Student: The target is a gas vesicle protein from Pseudomonadota.

Target sequence: MIVPNKVTSLDDSVIGKICHLIVEDVEEIAVSELLDLRLKKFVDIGEFILALDVLYSLGRIELDVKRELVRYVD

Starting binder: NSKLLAKYIIIYIIHRQKKIRKALKEFDENGGDSEEELLKAIKEAVVEAADEYEESLEEQVENGEMSEDDLEIMKNGIADVVERVLAAQ

Co-folded model of the target and the binder:
Amino acid sequence: MIVPNKVTSLDDSVIGKICHLIVEDVEEIAVSELLDLRLKKFVDIGEFILALDVLYSLGRIELDVKRELVRYVD
Amino acid sequence: NSKLLAKYIIIYIIHRQKKIRKALKEFDENGGDSEEELLKAIKEAVVEAADEYEESLEEQVENGEMSEDDLEIMKNGIADVVERVLAAQ
């Protein structure tokens, strides 16, 4: 959907940034390690959280609370 | 400290998703079929999840389990997420 005003860039911004949370050639990564490697690609921690949430909601990652890991779903 | 924040981030996301799924189930069980009312239910669940989680984090600070600095970071991040969700149409 195209909206006449430019304030709808939030959706485009999130989609363009979720790829930063995908680390190739690993099956899992610690969230702390992902923060260390990729947080600077985001405006703030809130944008990082939202991007991770999108991946989780799409079923592309699993979150392991006990081990504090992101696990990528094939 | 990235390691500590990672734990808080994961728990928040899971808690929020559980609240959203519960709200969607209740909306459907009550015979809801309005897209406008569905969006409202989701927004209310997101706000409720944020309030509940922030309260639990404040208790952790009082118990000495979490620093005031980490609480501030998480509250700002949660508020940012809530603001973005509430602005969505």
């Amino acid at each position: 959907m195209i909206v006449p005003n430019k304030v709808t860039s939030l959706d485009d911004s999130v989609i363009g940034k979720i790829c930063h949370l995908i680390v190739e050639d690993v099956e899992e990564i610690a969230v702390s390690e992902l923060l260390d490697l990729r947080l600077k690609k985001f405006v703030d921690i809130g944008e990082f959280i939202l991007a991770l949430d999108v991946l989780y909601s799409l079923g592309r990652i699993e979150l392991d609370v006990k081990r504090e890991l992101v696990r990528y779903v094939d | 400290n990235s390691k500590l924040l990672a734990k808080y981030i994961i728990i928040y996301i899971i808690h929020r998703q559980k609240k959203i799924r519960k709200a969607l189930k209740e909306f459907d069980e009550n015979g809801g079929d309005s897209e406008e009312e569905l969006l409202k239910a989701i927004k209310e669940a997101v706000v409720e999840a944020a309030d509940e989680y922030e309260e639990s984090l404040e208790e952790q600070v009082e118990n000495g389990e979490m620093s005031e600095d980490d609480l501030e970071i998480m509250k700002n991040g949660i508020a940012d997420v809530v603001e973005r969700v509430l602005a969505a149409q």

Tutor: All structures and changes in binding here are computed predictions, with no measurement to confirm them.

Student: What does phenylalanine in place of the binder's Tyr12 do?

Tutor: Predicted affinity is about the same, so the starting sequence remains our working design. The ring in helix 1 loses its hydroxyl, but neither binder is placed reliably enough to read contacts.

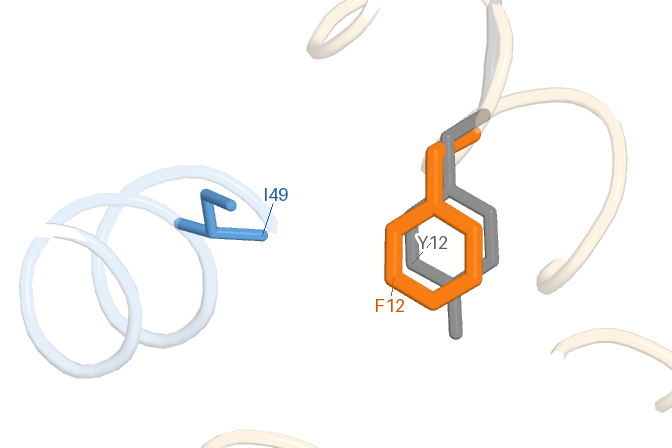
Phenylalanine in place of Tyr12 near target Ile49, with the old side chain gray, the new orange and target residues blue. Here and below, any dashes link polar atoms that lie close in one sampled model; the description keeps to bonds found in a majority of the models.

Student: And arginine in place of Lys3, with glutamate in place of Ile9?

Tutor: Predicted affinity is lower, so we keep neither. Putting a charge at a hydrophobic position in helix 1 may be the cost, but the binding geometry is too uncertain to tell.

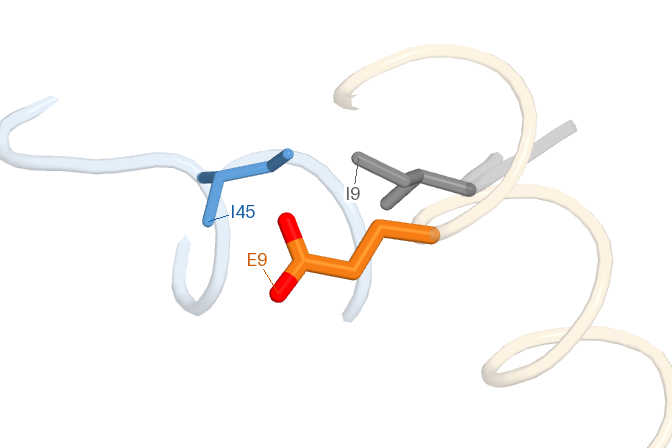
Glutamate in place of Ile9 near target Ile45, with the old binder overlaid on the new pose.

Student: What about alanine in place of Gly77?

Tutor: Predicted affinity is much higher, and this becomes the working design. The binder now docks convincingly, with Ala77 in helix 3 against target Ile45. Alanine probably steadies the helix better than flexible glycine while offering a methyl group to that hydrophobic neighbor.

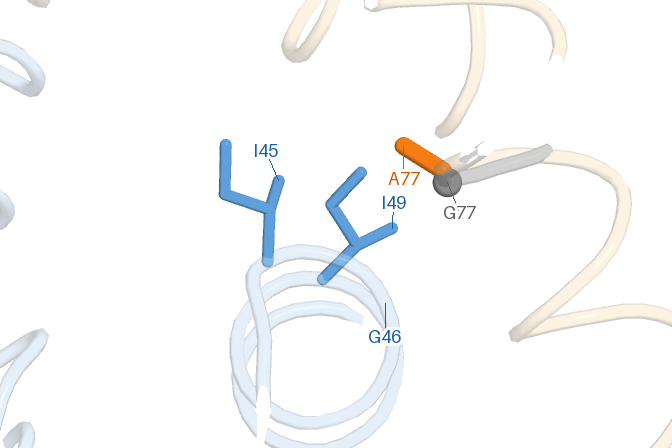
Alanine in place of Gly77, with target Ile45, Gly46 and Ile49.

Student: Next, isoleucine in place of Leu24 and serine in place of Asp80?

Tutor: The pair gives much higher predicted affinity and is carried forward. Binder Asp80 sat against target Asp44, two negative charges together, whereas serine hydrogen-bonds to it. That relief is the likely cause, since position 24 has no lasting target contact, though neither mutation appears alone.

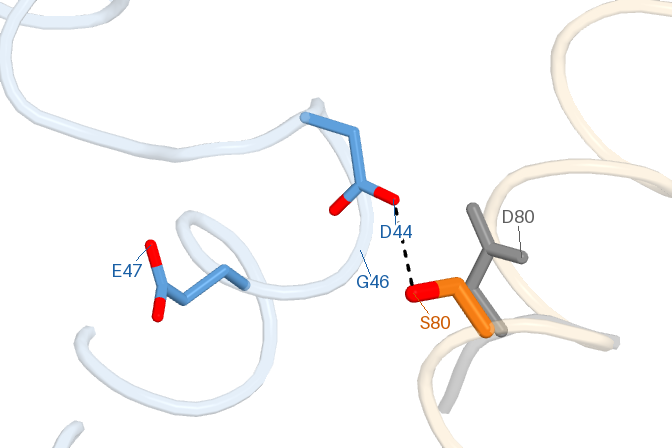
Serine in place of Asp80, with target Asp44, Gly46 and Glu47.

Student: How about leucine in place of Ile11 and methionine in place of Arg16?

Tutor: Predicted affinity is higher, and both join the working design. Position 11 touches target Val65 either way. Methionine rests against target Asp53, giving up arginine's salt bridge to it, and binder Ile14 loses target Tyr56. These contacts don't explain the gain.

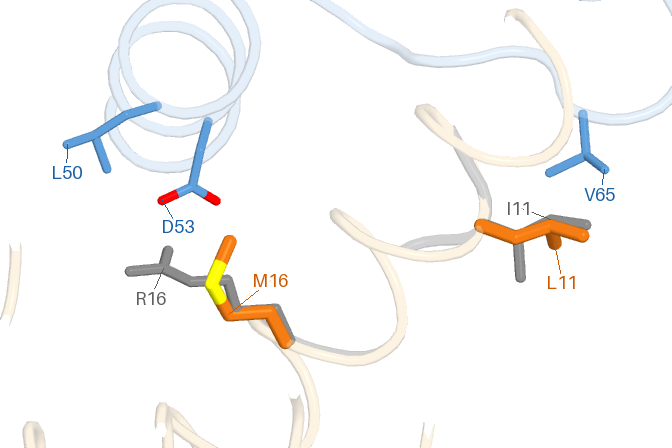
Methionine in place of Arg16 and leucine in place of Ile11, with target Leu50, Asp53 and Val65.

Student: What happens with alanine in place of Leu39?

Tutor: Predicted affinity hardly moves, so leucine stays. Neither side chain at this helix 2 position engages the target consistently, and an added contact between binder Val85 and target Leu50 brings no evident benefit.

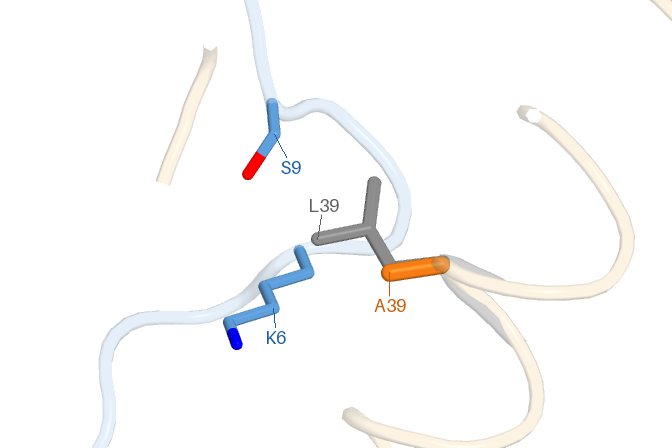
Alanine in place of Leu39, with target Lys6 and Ser9.

Student: And tyrosine in place of Leu11, with proline in place of Ala77?

Tutor: This mutant has lower predicted affinity and is dropped. The two positions still meet target Val65 and Ile45, respectively, and contacts even appear elsewhere. Proline, lacking a backbone amide hydrogen, may disturb helix 3, though the bulkier tyrosine could contribute.

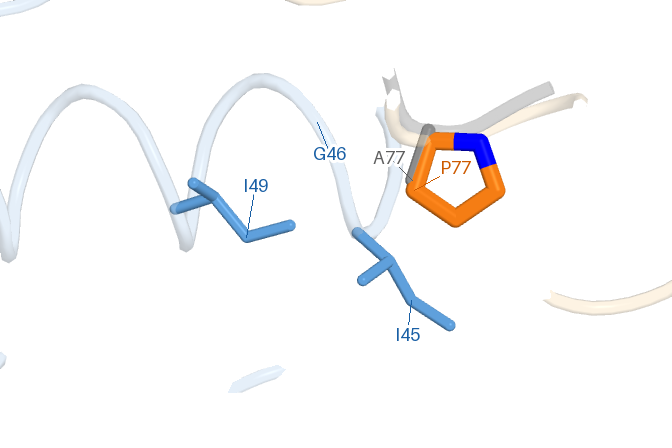
Proline in place of Ala77, with target Ile45, Gly46 and Ile49.

Student: What of asparagine in place of Ile10 and valine in place of Ile73?

Tutor: Predicted affinity is far lower, so both isoleucines stay. Binder Ile10 nestles among target Val31, Leu63, Val65 and Glu68, while asparagine retains only Leu63. A polar amide probably suits this largely hydrophobic patch poorly. Position 73 just grazes target Ile45 in both versions.

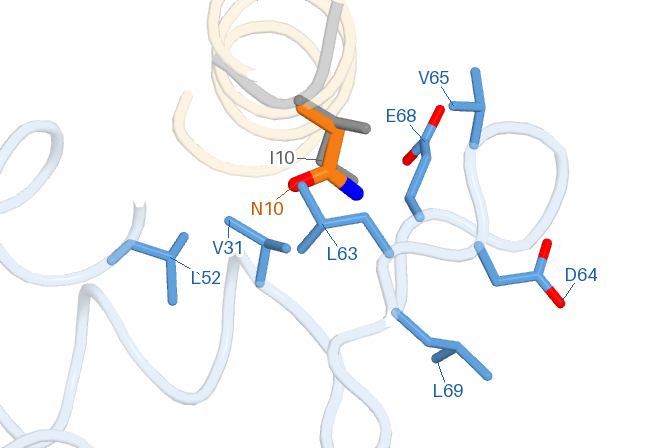
Asparagine in place of Ile10, with target residues including Val31, Leu63, Val65 and Glu68.

Student: Suppose phenylalanine in place of Tyr12 returns, with glutamate in place of Asp70?

Tutor: Predicted affinity is essentially unchanged, and the working design stands. Either ring lies against target Ile49, suggesting the hydroxyl is dispensable. Neither acid at position 70 holds a target contact.

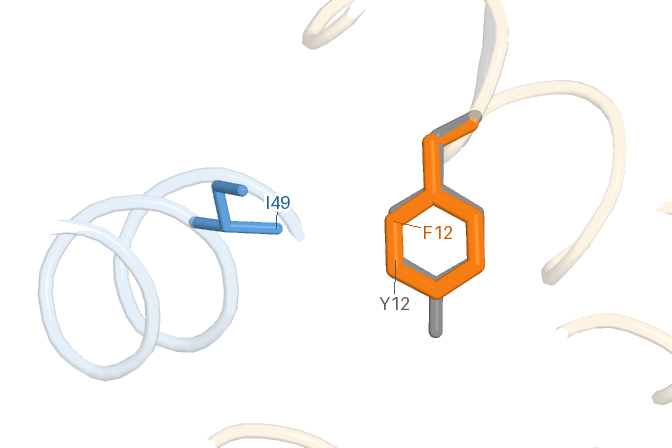
Phenylalanine in place of Tyr12, beside target Ile49.

Student: What about methionine in place of Ala6 and tyrosine in place of Ile24?

Tutor: Together they lower predicted affinity, so neither is adopted. Methionine keeps alanine's contacts with target Val31 and Glu68 and adds Ser32 and Leu35. However, binder Ser2 loses target Ser32 and Asp36, and binder Ile9 loses target Leu35, so the longer side chain may displace its neighbors. Tyr24 has no lasting target contact but could affect the fold.

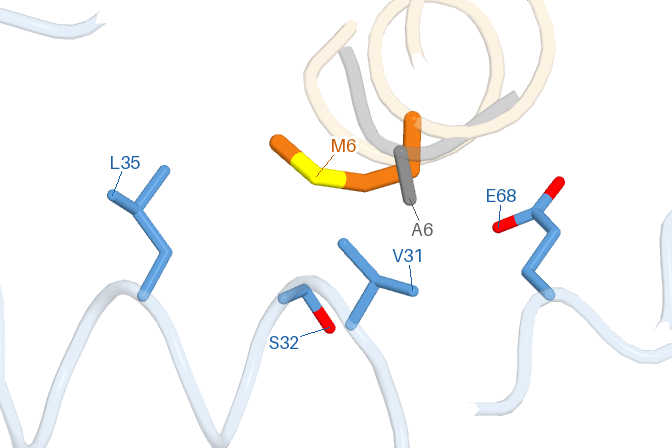
Methionine in place of Ala6, with target Val31, Ser32, Leu35 and Glu68.

Student: And isoleucine in place of Glu35, with asparagine in place of Arg84?

Tutor: Predicted affinity comes out lower, and the mutant is set aside. Binder Arg84 forms salt bridges with target Asp11 and Glu47 and leans on Leu50; the shorter asparagine keeps only Leu50. That shrinking footprint may be responsible, along with lost contacts from binder Ile10 and Ala88. Binder position 35 stays off the interface.

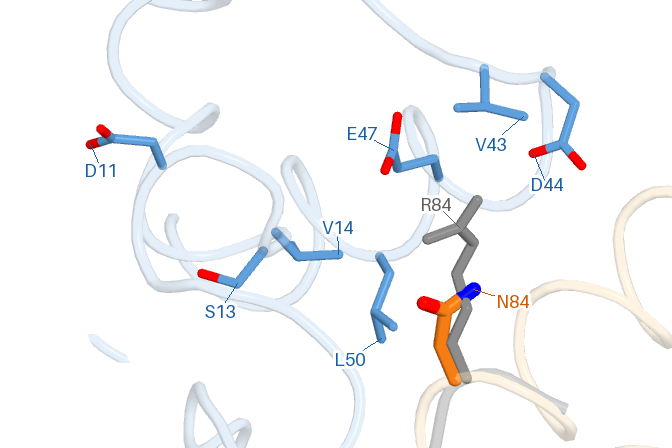
Asparagine in place of Arg84, with target residues including Asp11, Glu47 and Leu50.

Student: How do isoleucine in place of Ser2 and tyrosine in place of Arg84 fare?

Tutor: Predicted affinity stays level, so we retain the working design. Tyrosine loses the salt bridges but hydrogen-bonds to target Asp44 and lies across Gly46, Glu47 and Leu50, which may compensate. Binder position 2 trades target Ser32 and a hydrogen bond to Asp36 for Ile45, keeping Leu35. The mutations could also offset each other.

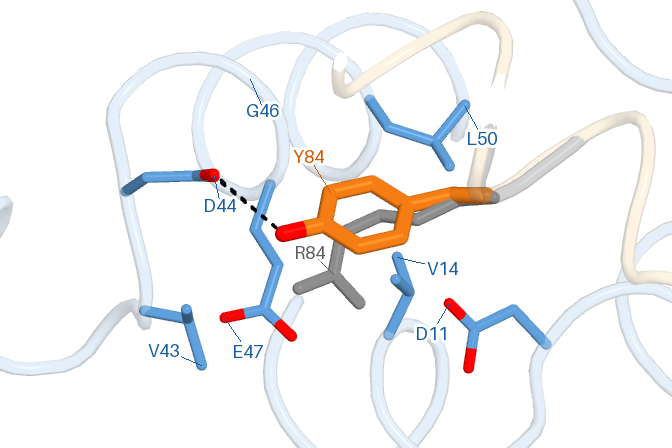
Tyrosine in place of Arg84, with target residues including Asp44, Gly46, Glu47 and Leu50.

Student: What does methionine in place of Lys3 do?

Tutor: It leaves predicted affinity much the same and isn't kept. Both side chains merely brush target Ser32 and Glu68, so little seems to depend on this charge.

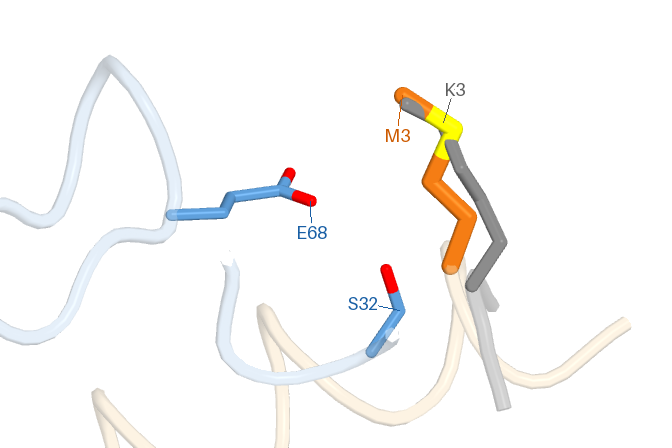
Methionine in place of Lys3, with target Ser32 and Glu68.

Student: And glutamate in place of Ala6, with tryptophan in place of Ile10?

Tutor: Predicted affinity is much lower, and both are discarded. The original residues both touched target Val31 and Glu68, whereas this mutant cannot be placed reliably. Glutamate may repel target Glu68, and tryptophan may be too large for isoleucine's niche.

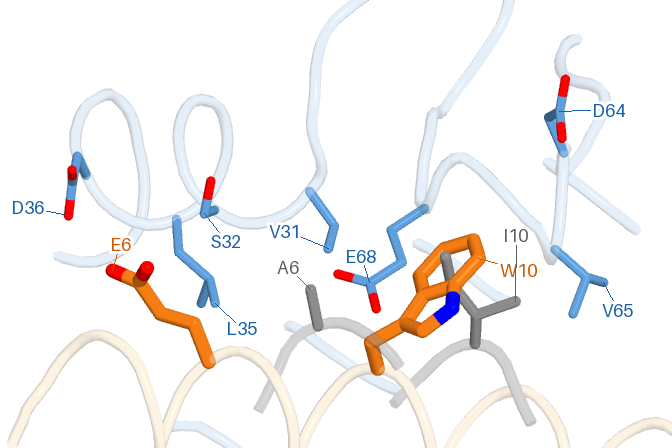
Tryptophan in place of Ile10 and glutamate in place of Ala6, with target residues including Val31, Val65 and Glu68.

Student: What about leucine in place of Ile73 and proline in place of Arg84?

Tutor: That mutant's predicted affinity is far lower, so it goes no further. Proline touches target Leu10 and Leu50 but forfeits both salt bridges and probably distorts helix 3. Position 73 also loses its faint contact with target Ile45.

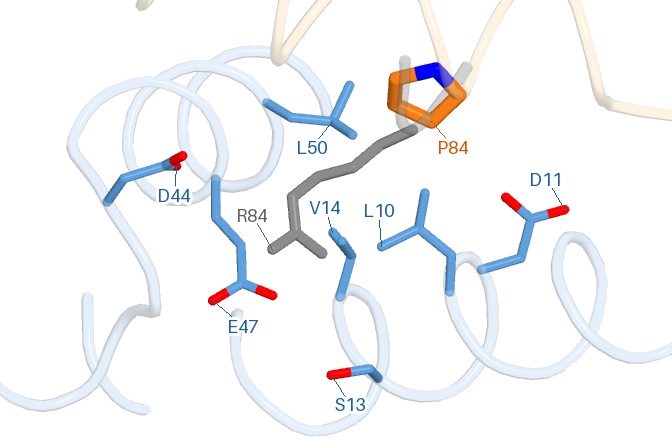
Proline in place of Arg84, with target residues including Leu10, Asp11, Glu47 and Leu50.

Student: And asparagine in place of Lys3, with lysine in place of Gln17?

Tutor: Predicted affinity is lower, and neither is retained. Lys17 still touches target Tyr56 but loses glutamine's hydrogen bond to Asp53, forming no salt bridge despite its opposite charge. Asn3 only skims target Glu68, and binder Ser2 loses target Ser32 and Asp36, so either mutation could contribute.

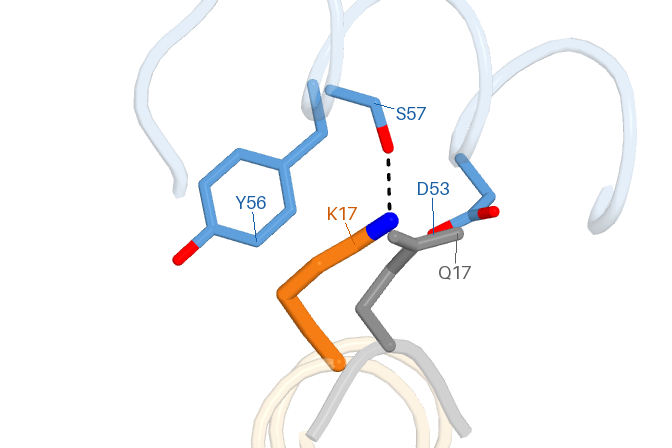
Lysine in place of Gln17, with target Asp53, Tyr56 and Ser57.

Student: Which design ranks highest overall?

Tutor: The one carrying Leu11, Met16, Ile24, Ala77 and Ser80, with a confidently modelled interface and much higher predicted affinity than the start.

Its sequence: NSKLLAKYIILYIIHMQKKIRKAIKEFDENGGDSEEELLKAIKEAVVEAADEYEESLEEQVENGEMSEDDLEIMKNAIASVVERVLAAQ

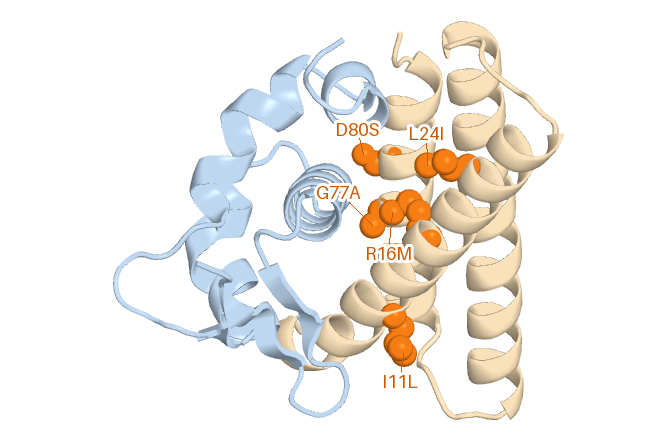
The final complex, with the target pale blue, the binder pale orange and side chains differing from the start as orange spheres.

Student: So what does this target want from a binder?

Tutor: The predictions favor hydrophobic surfaces on helices 1 and 3, edged with partners for the target's acids. In helix 1, that means a small residue at 6, a medium-sized hydrophobic one at 10 for the patch around target Val31, and probably glutamine at 17 for target Asp53. Binder Ile9, Ile13 and an aromatic ring at 12 cover target Ile49.

In helix 3, they favor alanine at 77 against target Ile45, a neutral hydrogen-bonding residue at 80 beside target Asp44, and a long side chain at 84, arginine or perhaps tyrosine, reaching target Glu47 and Leu50. Only Ala77's gain is isolated; the other preferences rest on paired mutations or contacts.

They disfavor proline in helix 3, glycine at 77, an acid facing target Asp44, bulk or negative charge at 6, and polar or oversized residues at 10.